Nanobody variants against a TIGR02453 family protein

Target, a TIGR02453 family protein: MFEGFSGATVDFMWGIRFNNEKSWFEAHKEEYLTHFQRPMKALANEVYDRFLDKHPDLDLVCKVSRIYRDARRLFGRGPYKDHLWLSLVRPHVEPGSEPVFWFELEPEGWSCGMGFWMAPAVTMAKLRARMDRDPKPMEQLARRLNKQDQFILEGEDYKRPKAAPSPLLQPWYSKKSFALSHSAPHQELLWSHDLADTLVDSFEFLLPYYQYILSLSGDPDPRQA

Starting nanobody, numbered sequentially along the chain: EVQLLESGGGEVQPGGSLRLSCAASGFDVEDSSTSWYRQAPGKQREWVSTIKQTGVAFYAESVKGRFTISRDNAKNTLYLQMSSLRAEDTAVYYCATRPRRFGLGWDDPPMYWGQGTLVTVKP

All structures and binding outcomes here were predicted by computation, not measured.

What the F58G+G103V variant did to predicted binding, relative to the starting design, was reduce it sharply. Binder F58, in CDR2, had rested against target E108, G109, S183, A184 and P185, while G103, in CDR3, had grazed target E104. The variant could not be placed reliably, so neither the missing ring nor the added bulk could be singled out. The starting design remained the reference, the best so far.

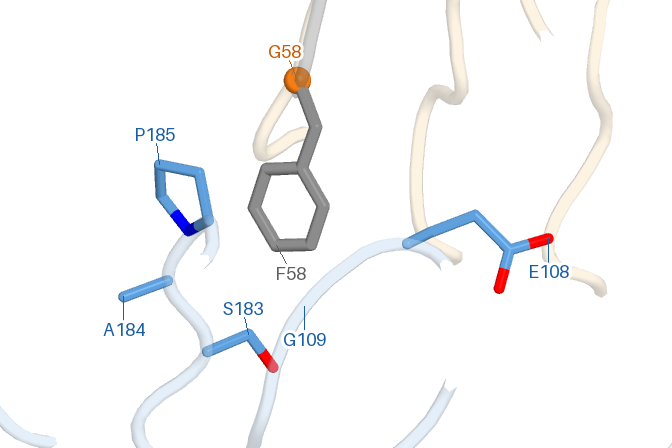
F58G is laid onto the earlier pose beside target E108, A184 and P185, with the old side chain gray, the new one orange and target residues blue. Here and below, any dashes link polar atoms that lie close in one sampled model; the text follows the consensus of the predictions, so the two can differ.

For the E30K+D31N+T54N variant, the predicted strength of binding grew greatly. In CDR2, N54 kept threonine's contact with target I152, added E154 and hydrogen-bonded to S183, although binder Q53 lost its bond to target E154. In CDR1, position 30 still had no lasting partner and 31 still skimmed target E156. The new amide at 54 may have helped, as may shedding negative charge near an acidic surface. This variant became the reference.

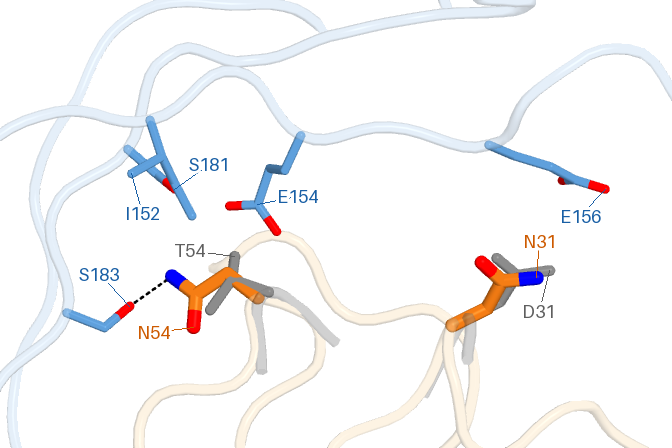
T54N and D31N are shown with target I152, E154, E156 and S183.

Binding after N31Y+F58T+F102L was predicted to be far worse than that of the reference. Binder Y31 gained a hydrogen bond to the backbone of target D157, but T58 retained only P185 of the target patch that phenylalanine had covered. In CDR3, L102 stayed on target W117 while exchanging E154 for S177 and F178. Lost packing plausibly outweighed the gains, and the mutations were dropped.

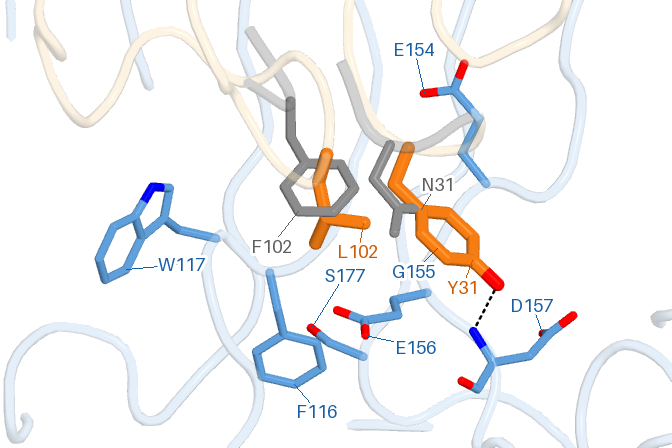
F102L and N31Y are shown with target W117, E154, E156 and D157.

What R101T+L104W+W106P did to modelled binding was improve it. Within CDR3, W104 kept leucine's contacts with target W102, F116 and W117 and extended to W85 and V100, while position 106 moved from target W85 to W117. T101 gave up arginine's salt bridges to target E104 and E106. The broad indole may have covered this hydrophobic patch well enough to compensate, though its effect was not isolated. All three mutations were carried forward.

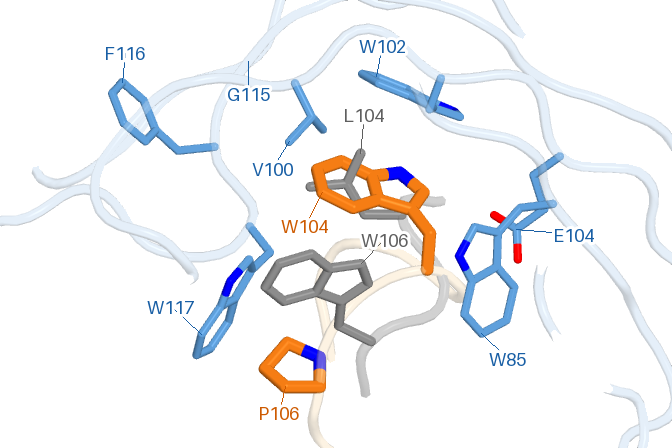
L104W and W106P are shown with target W85, V100, W102, F116 and W117.

For the F58L+R98Q variant, computed binding strengthened. Binder L58 still lay against target E108, A184 and P185, suggesting that an aromatic ring was unnecessary there. In CDR3, R98 had paired with target D82 but also sat near the positive R17 and R69, whereas Q98 merely brushed target R77. Relief of that repulsion may have been worth the salt bridge. Binder P110 also gained contact with target F75, and this variant became the reference.

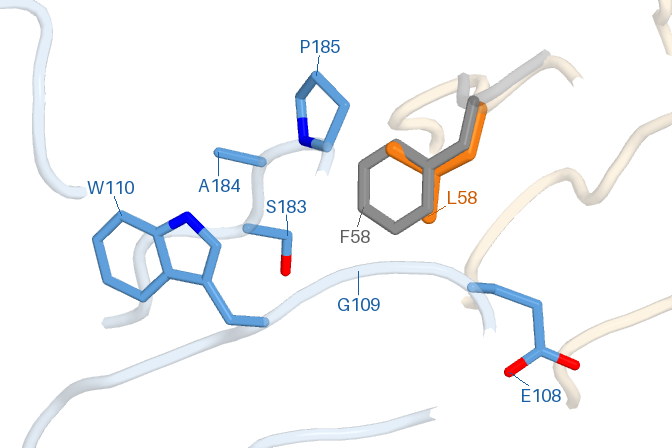
F58L is shown with target E108, G109, S183, A184 and P185.

Binding after N54Y+T101K was expected to fall far below that of the reference. Binder N54 had hydrogen-bonded to target E154, S181 and S183. Tyrosine kept only the S183 bond and lost contact with I152, so this polar site probably suited a compact amide better. Binder position 101 made only glancing contact before and after. Neither mutation was kept.

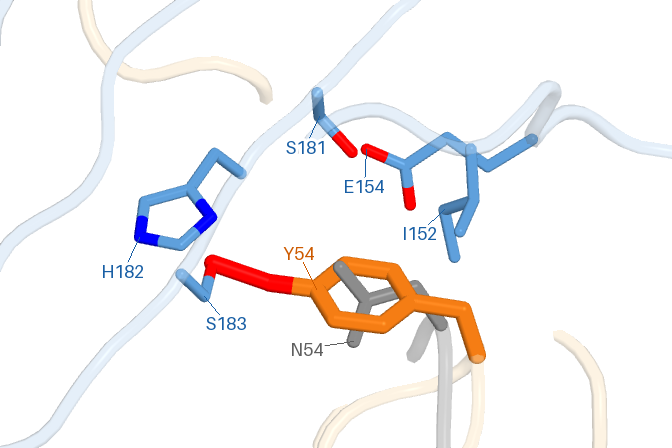
N54Y is shown with target I152, E154, S181 and S183.

The effect of Q53K+D108Y on predicted binding was a large reduction. In CDR2, K53 lost glutamine's hydrogen bond to target E154. In CDR3, D108 had formed salt bridges with target R69 and R77; tyrosine lay against target R69 and D82 but could not supply the negative charge. Binder R100 gained salt bridges to target E104 and E106, apparently without making up the loss. The reference stood.

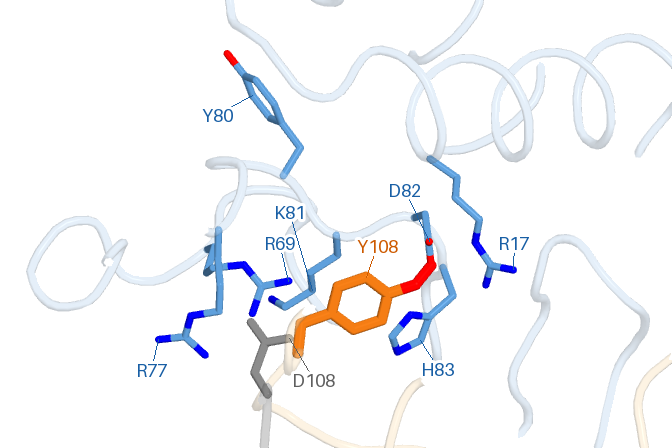
D108Y is shown with target R69, R77 and D82.

For the N31D+K52Y variant, the modelled strength of binding shrank. Binder D31 put a negative charge beside target E156, and Y52, in CDR2, replaced lysine's salt bridge to target E106 with a hydrogen bond and packing. Either change could have worsened the charge match to these glutamates. Both were discarded.

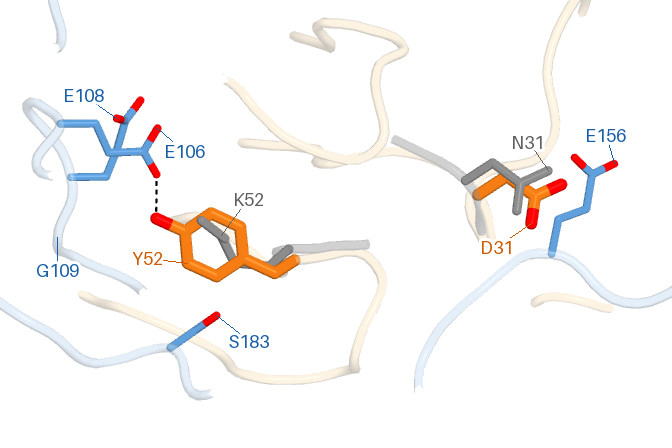
K52Y and N31D are shown with target E106, E156 and S183.

Predicted binding after L58N+G103I+P110V was much poorer than that of the reference. Binder N58 hydrogen-bonded to the backbone of target E108 but packed only against P185. I103 made closer contact with target H83 and E104 than glycine had, and V110 stayed on target F75. Binder N54 meanwhile lost its bonds to target S181 and S183, so a loosened CDR2 may have outweighed the additions. The variant was set aside.

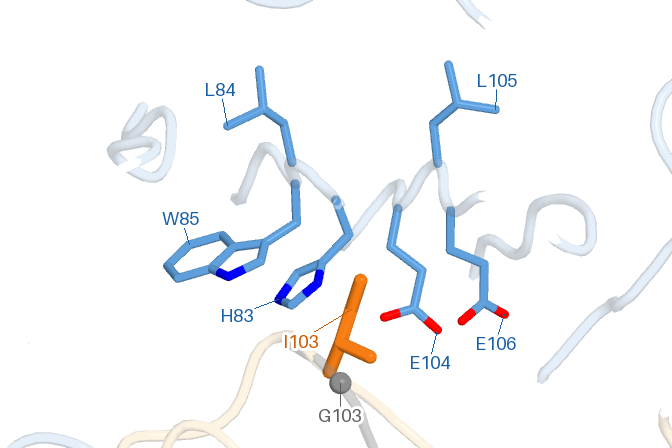
G103I is shown with target H83, W85 and E104.

What V56N+F102M+D108R did to computed binding was weaken it severely. In the reference, binder V56 had touched target S183, F102 had covered target W117, E154 and A179, and D108 had paired with target R69 and R77. No dependable pose emerged for the variant. Repulsion between R108 and those arginines was a reasonable but unconfirmed explanation, and the reference was retained.

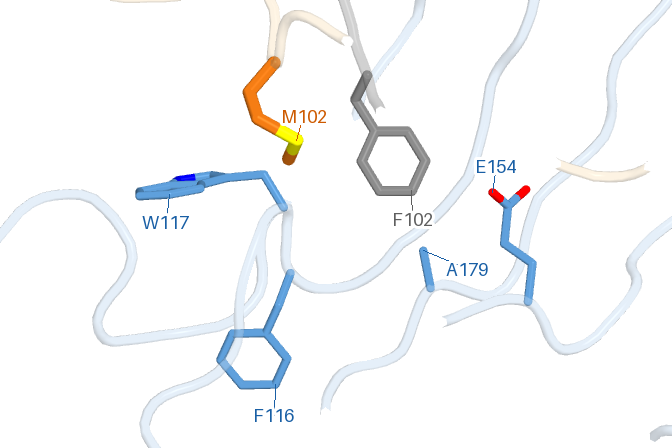
F102M is laid onto the earlier pose beside target W117, E154 and A179.

For the F102H+P106M+P110A variant, predicted binding weakened. Binder H102 left target W117, E154 and A179 for W102, and M106 only skimmed target W117, where proline had sat closely. A110 preserved the contact with target F75. Looser packing around target W117 was a possible cause, although binder D107 gained contact there. None of the mutations was adopted.

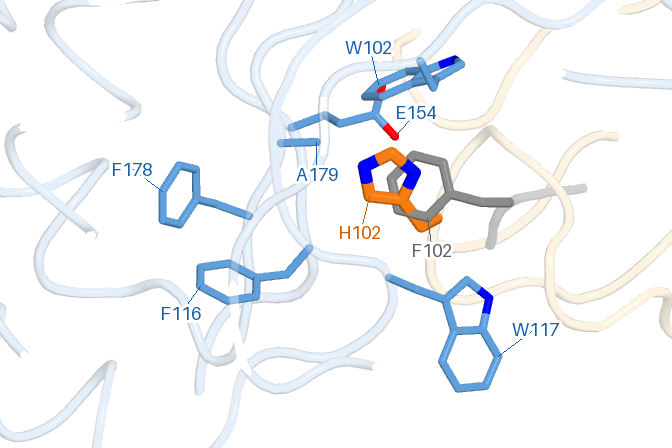
F102H is shown with target W102, W117, E154 and A179.

Binding after W104N+P109G+M111R was modelled as worse than that of the reference. Binder N104 made only faint contact with the hydrophobic patch that tryptophan had covered, probably being too small and polar for it. G109 kept the backbone hydrogen bond to target R77, and R111 took over target F75 from binder P110. The whole pose also shifted, which complicated attribution. The reference was unchanged.

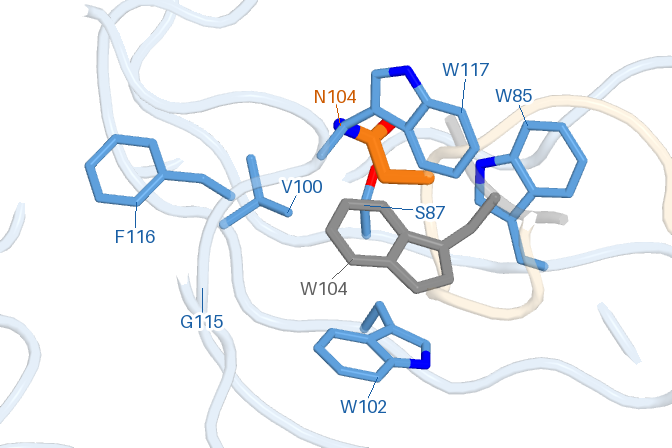
W104N is shown with target W85, V100, W102 and W117.

The effect of N31V+F102L+P110A was to lower predicted binding greatly. Binder V31 settled against target E156 and A110 remained on target F75, but L102 kept just a light touch on target W117. Binder W104 also lost target W85 and E104, including its backbone hydrogen bond, hinting that the damage spread along CDR3. The variant was dropped.

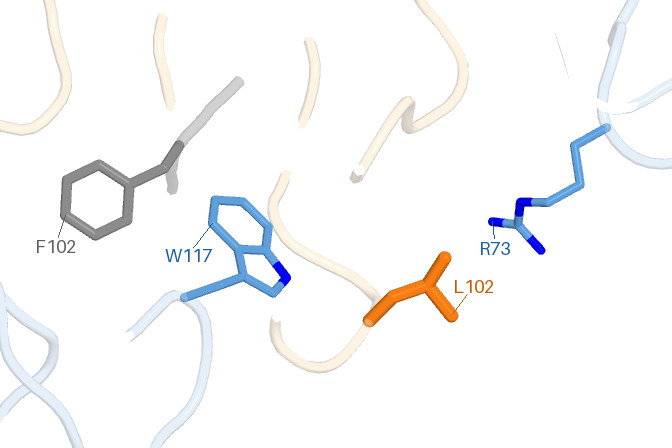
F102L is shown with target R73 and W117, with the old binder laid onto the new pose.

For the F102G+W104L+P106R variant, the expected strength of binding declined. Binder G102 traded ring packing for backbone hydrogen bonds to target W85 and E104. L104 held target W102, F116 and W117 but lost W85, V100 and E104, and R106 stayed on target W117 while approaching the like-charged R73. Reduced packing and repulsion may both have contributed, and the reference stood.

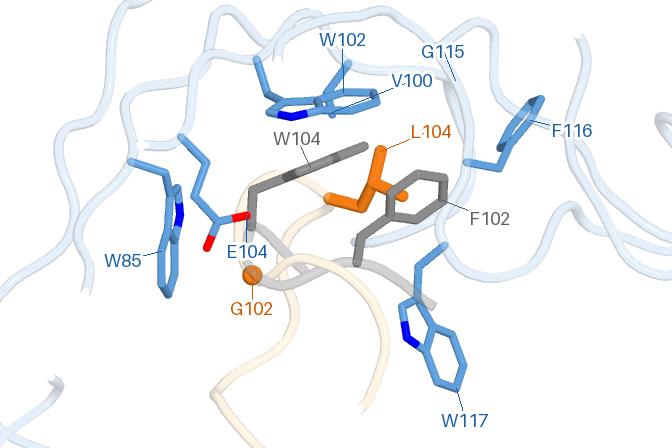
W104L and F102G are shown with target W85, W102, E104 and W117, with the old binder laid onto the new pose.

Binding after R100G+W104L was computed to be far weaker than that of the reference. Binder G100 lost arginine's hydrogen bond to target H83 and may have made CDR3 more flexible. L104 kept much of the hydrophobic patch but again lacked target W85 and E104. The contacts did not clearly explain why this loss exceeded the previous one. Neither mutation was kept.

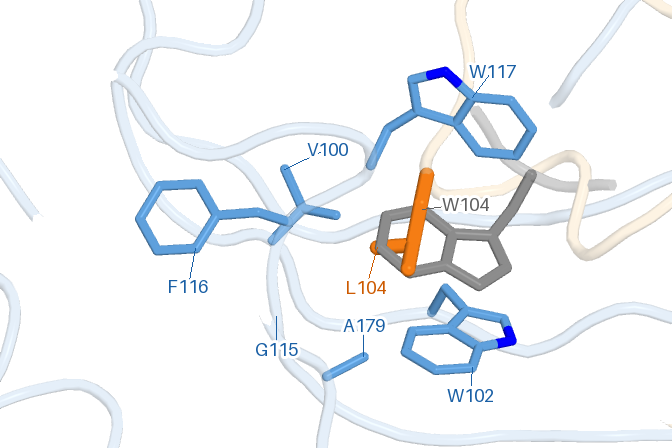
W104L is shown with target V100, W102, F116 and W117, with the old binder laid onto the new pose.

What V56N+F102R+P110E did to predicted binding was reduce it steeply. Nonpolar binder residues that had rested on target S183, W117 and F75, respectively, all became polar or charged. Such groups are costly to bury, but with no trustworthy pose for the variant this explanation remained conjecture. The reference was retained.

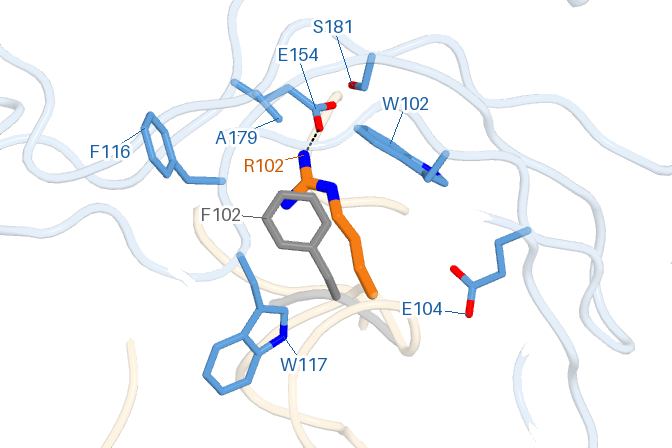
F102R is shown with target W102, W117, E154 and A179.

The best design overall carried E30K+D31N+T54N+F58L+R98Q+R101T+L104W+W106P. It was predicted to bind far better than the starting nanobody, and its interface was modelled with confidence.

Final sequence: EVQLLESGGGEVQPGGSLRLSCAASGFDVKNSSTSWYRQAPGKQREWVSTIKQNGVALYAESVKGRFTISRDNAKNTLYLQMSSLRAEDTAVYYCATQPRTFGWGPDDPPMYWGQGTLVTVKP

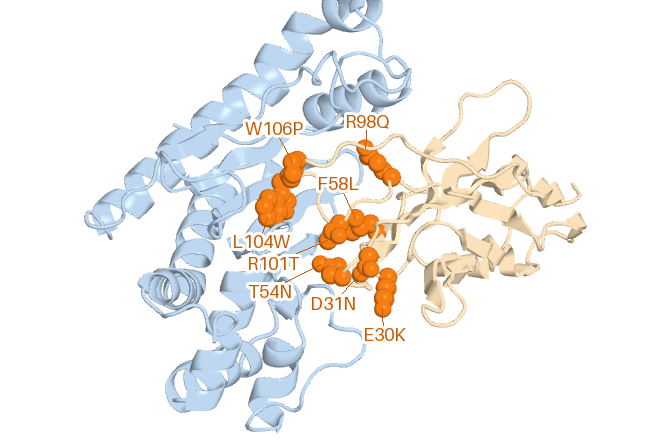
The final complex is shown with the target pale blue, the binder pale orange and side chains that differ from the start as orange spheres.

Taken together, the predictions favored large aromatic side chains in CDR3: tryptophan at binder 104 across target W85, V100, W102, F116 and W117, and phenylalanine at 102 against target W117, E154 and A179. Around them they favored aspartate at 108 facing target R69 and R77, arginine at 100 bonding to target H83, and prolines at 106 and 110 on target W117 and F75.

In CDR2 they favored lysine at 52 for target E106, amides at 53 and 54 for the polar patch of target E154, S181 and S183, valine at 56 on target S183, and a sizeable hydrophobic residue such as leucine at 58 over target E108, A184 and P185. Binder framework residues Y37 and W47 met the target helix bearing W14, R17 and F18, but were never varied.

The predictions disfavored variants with small or polar residues at binder 58, tyrosine at 54, bulk at 103, or any tested replacement of F102, W104 or D108. Like charges near the target, as with binder D31, R98 or R106, also appeared worth avoiding. Because every variant combined mutations, these preferences remained inferences rather than isolated effects.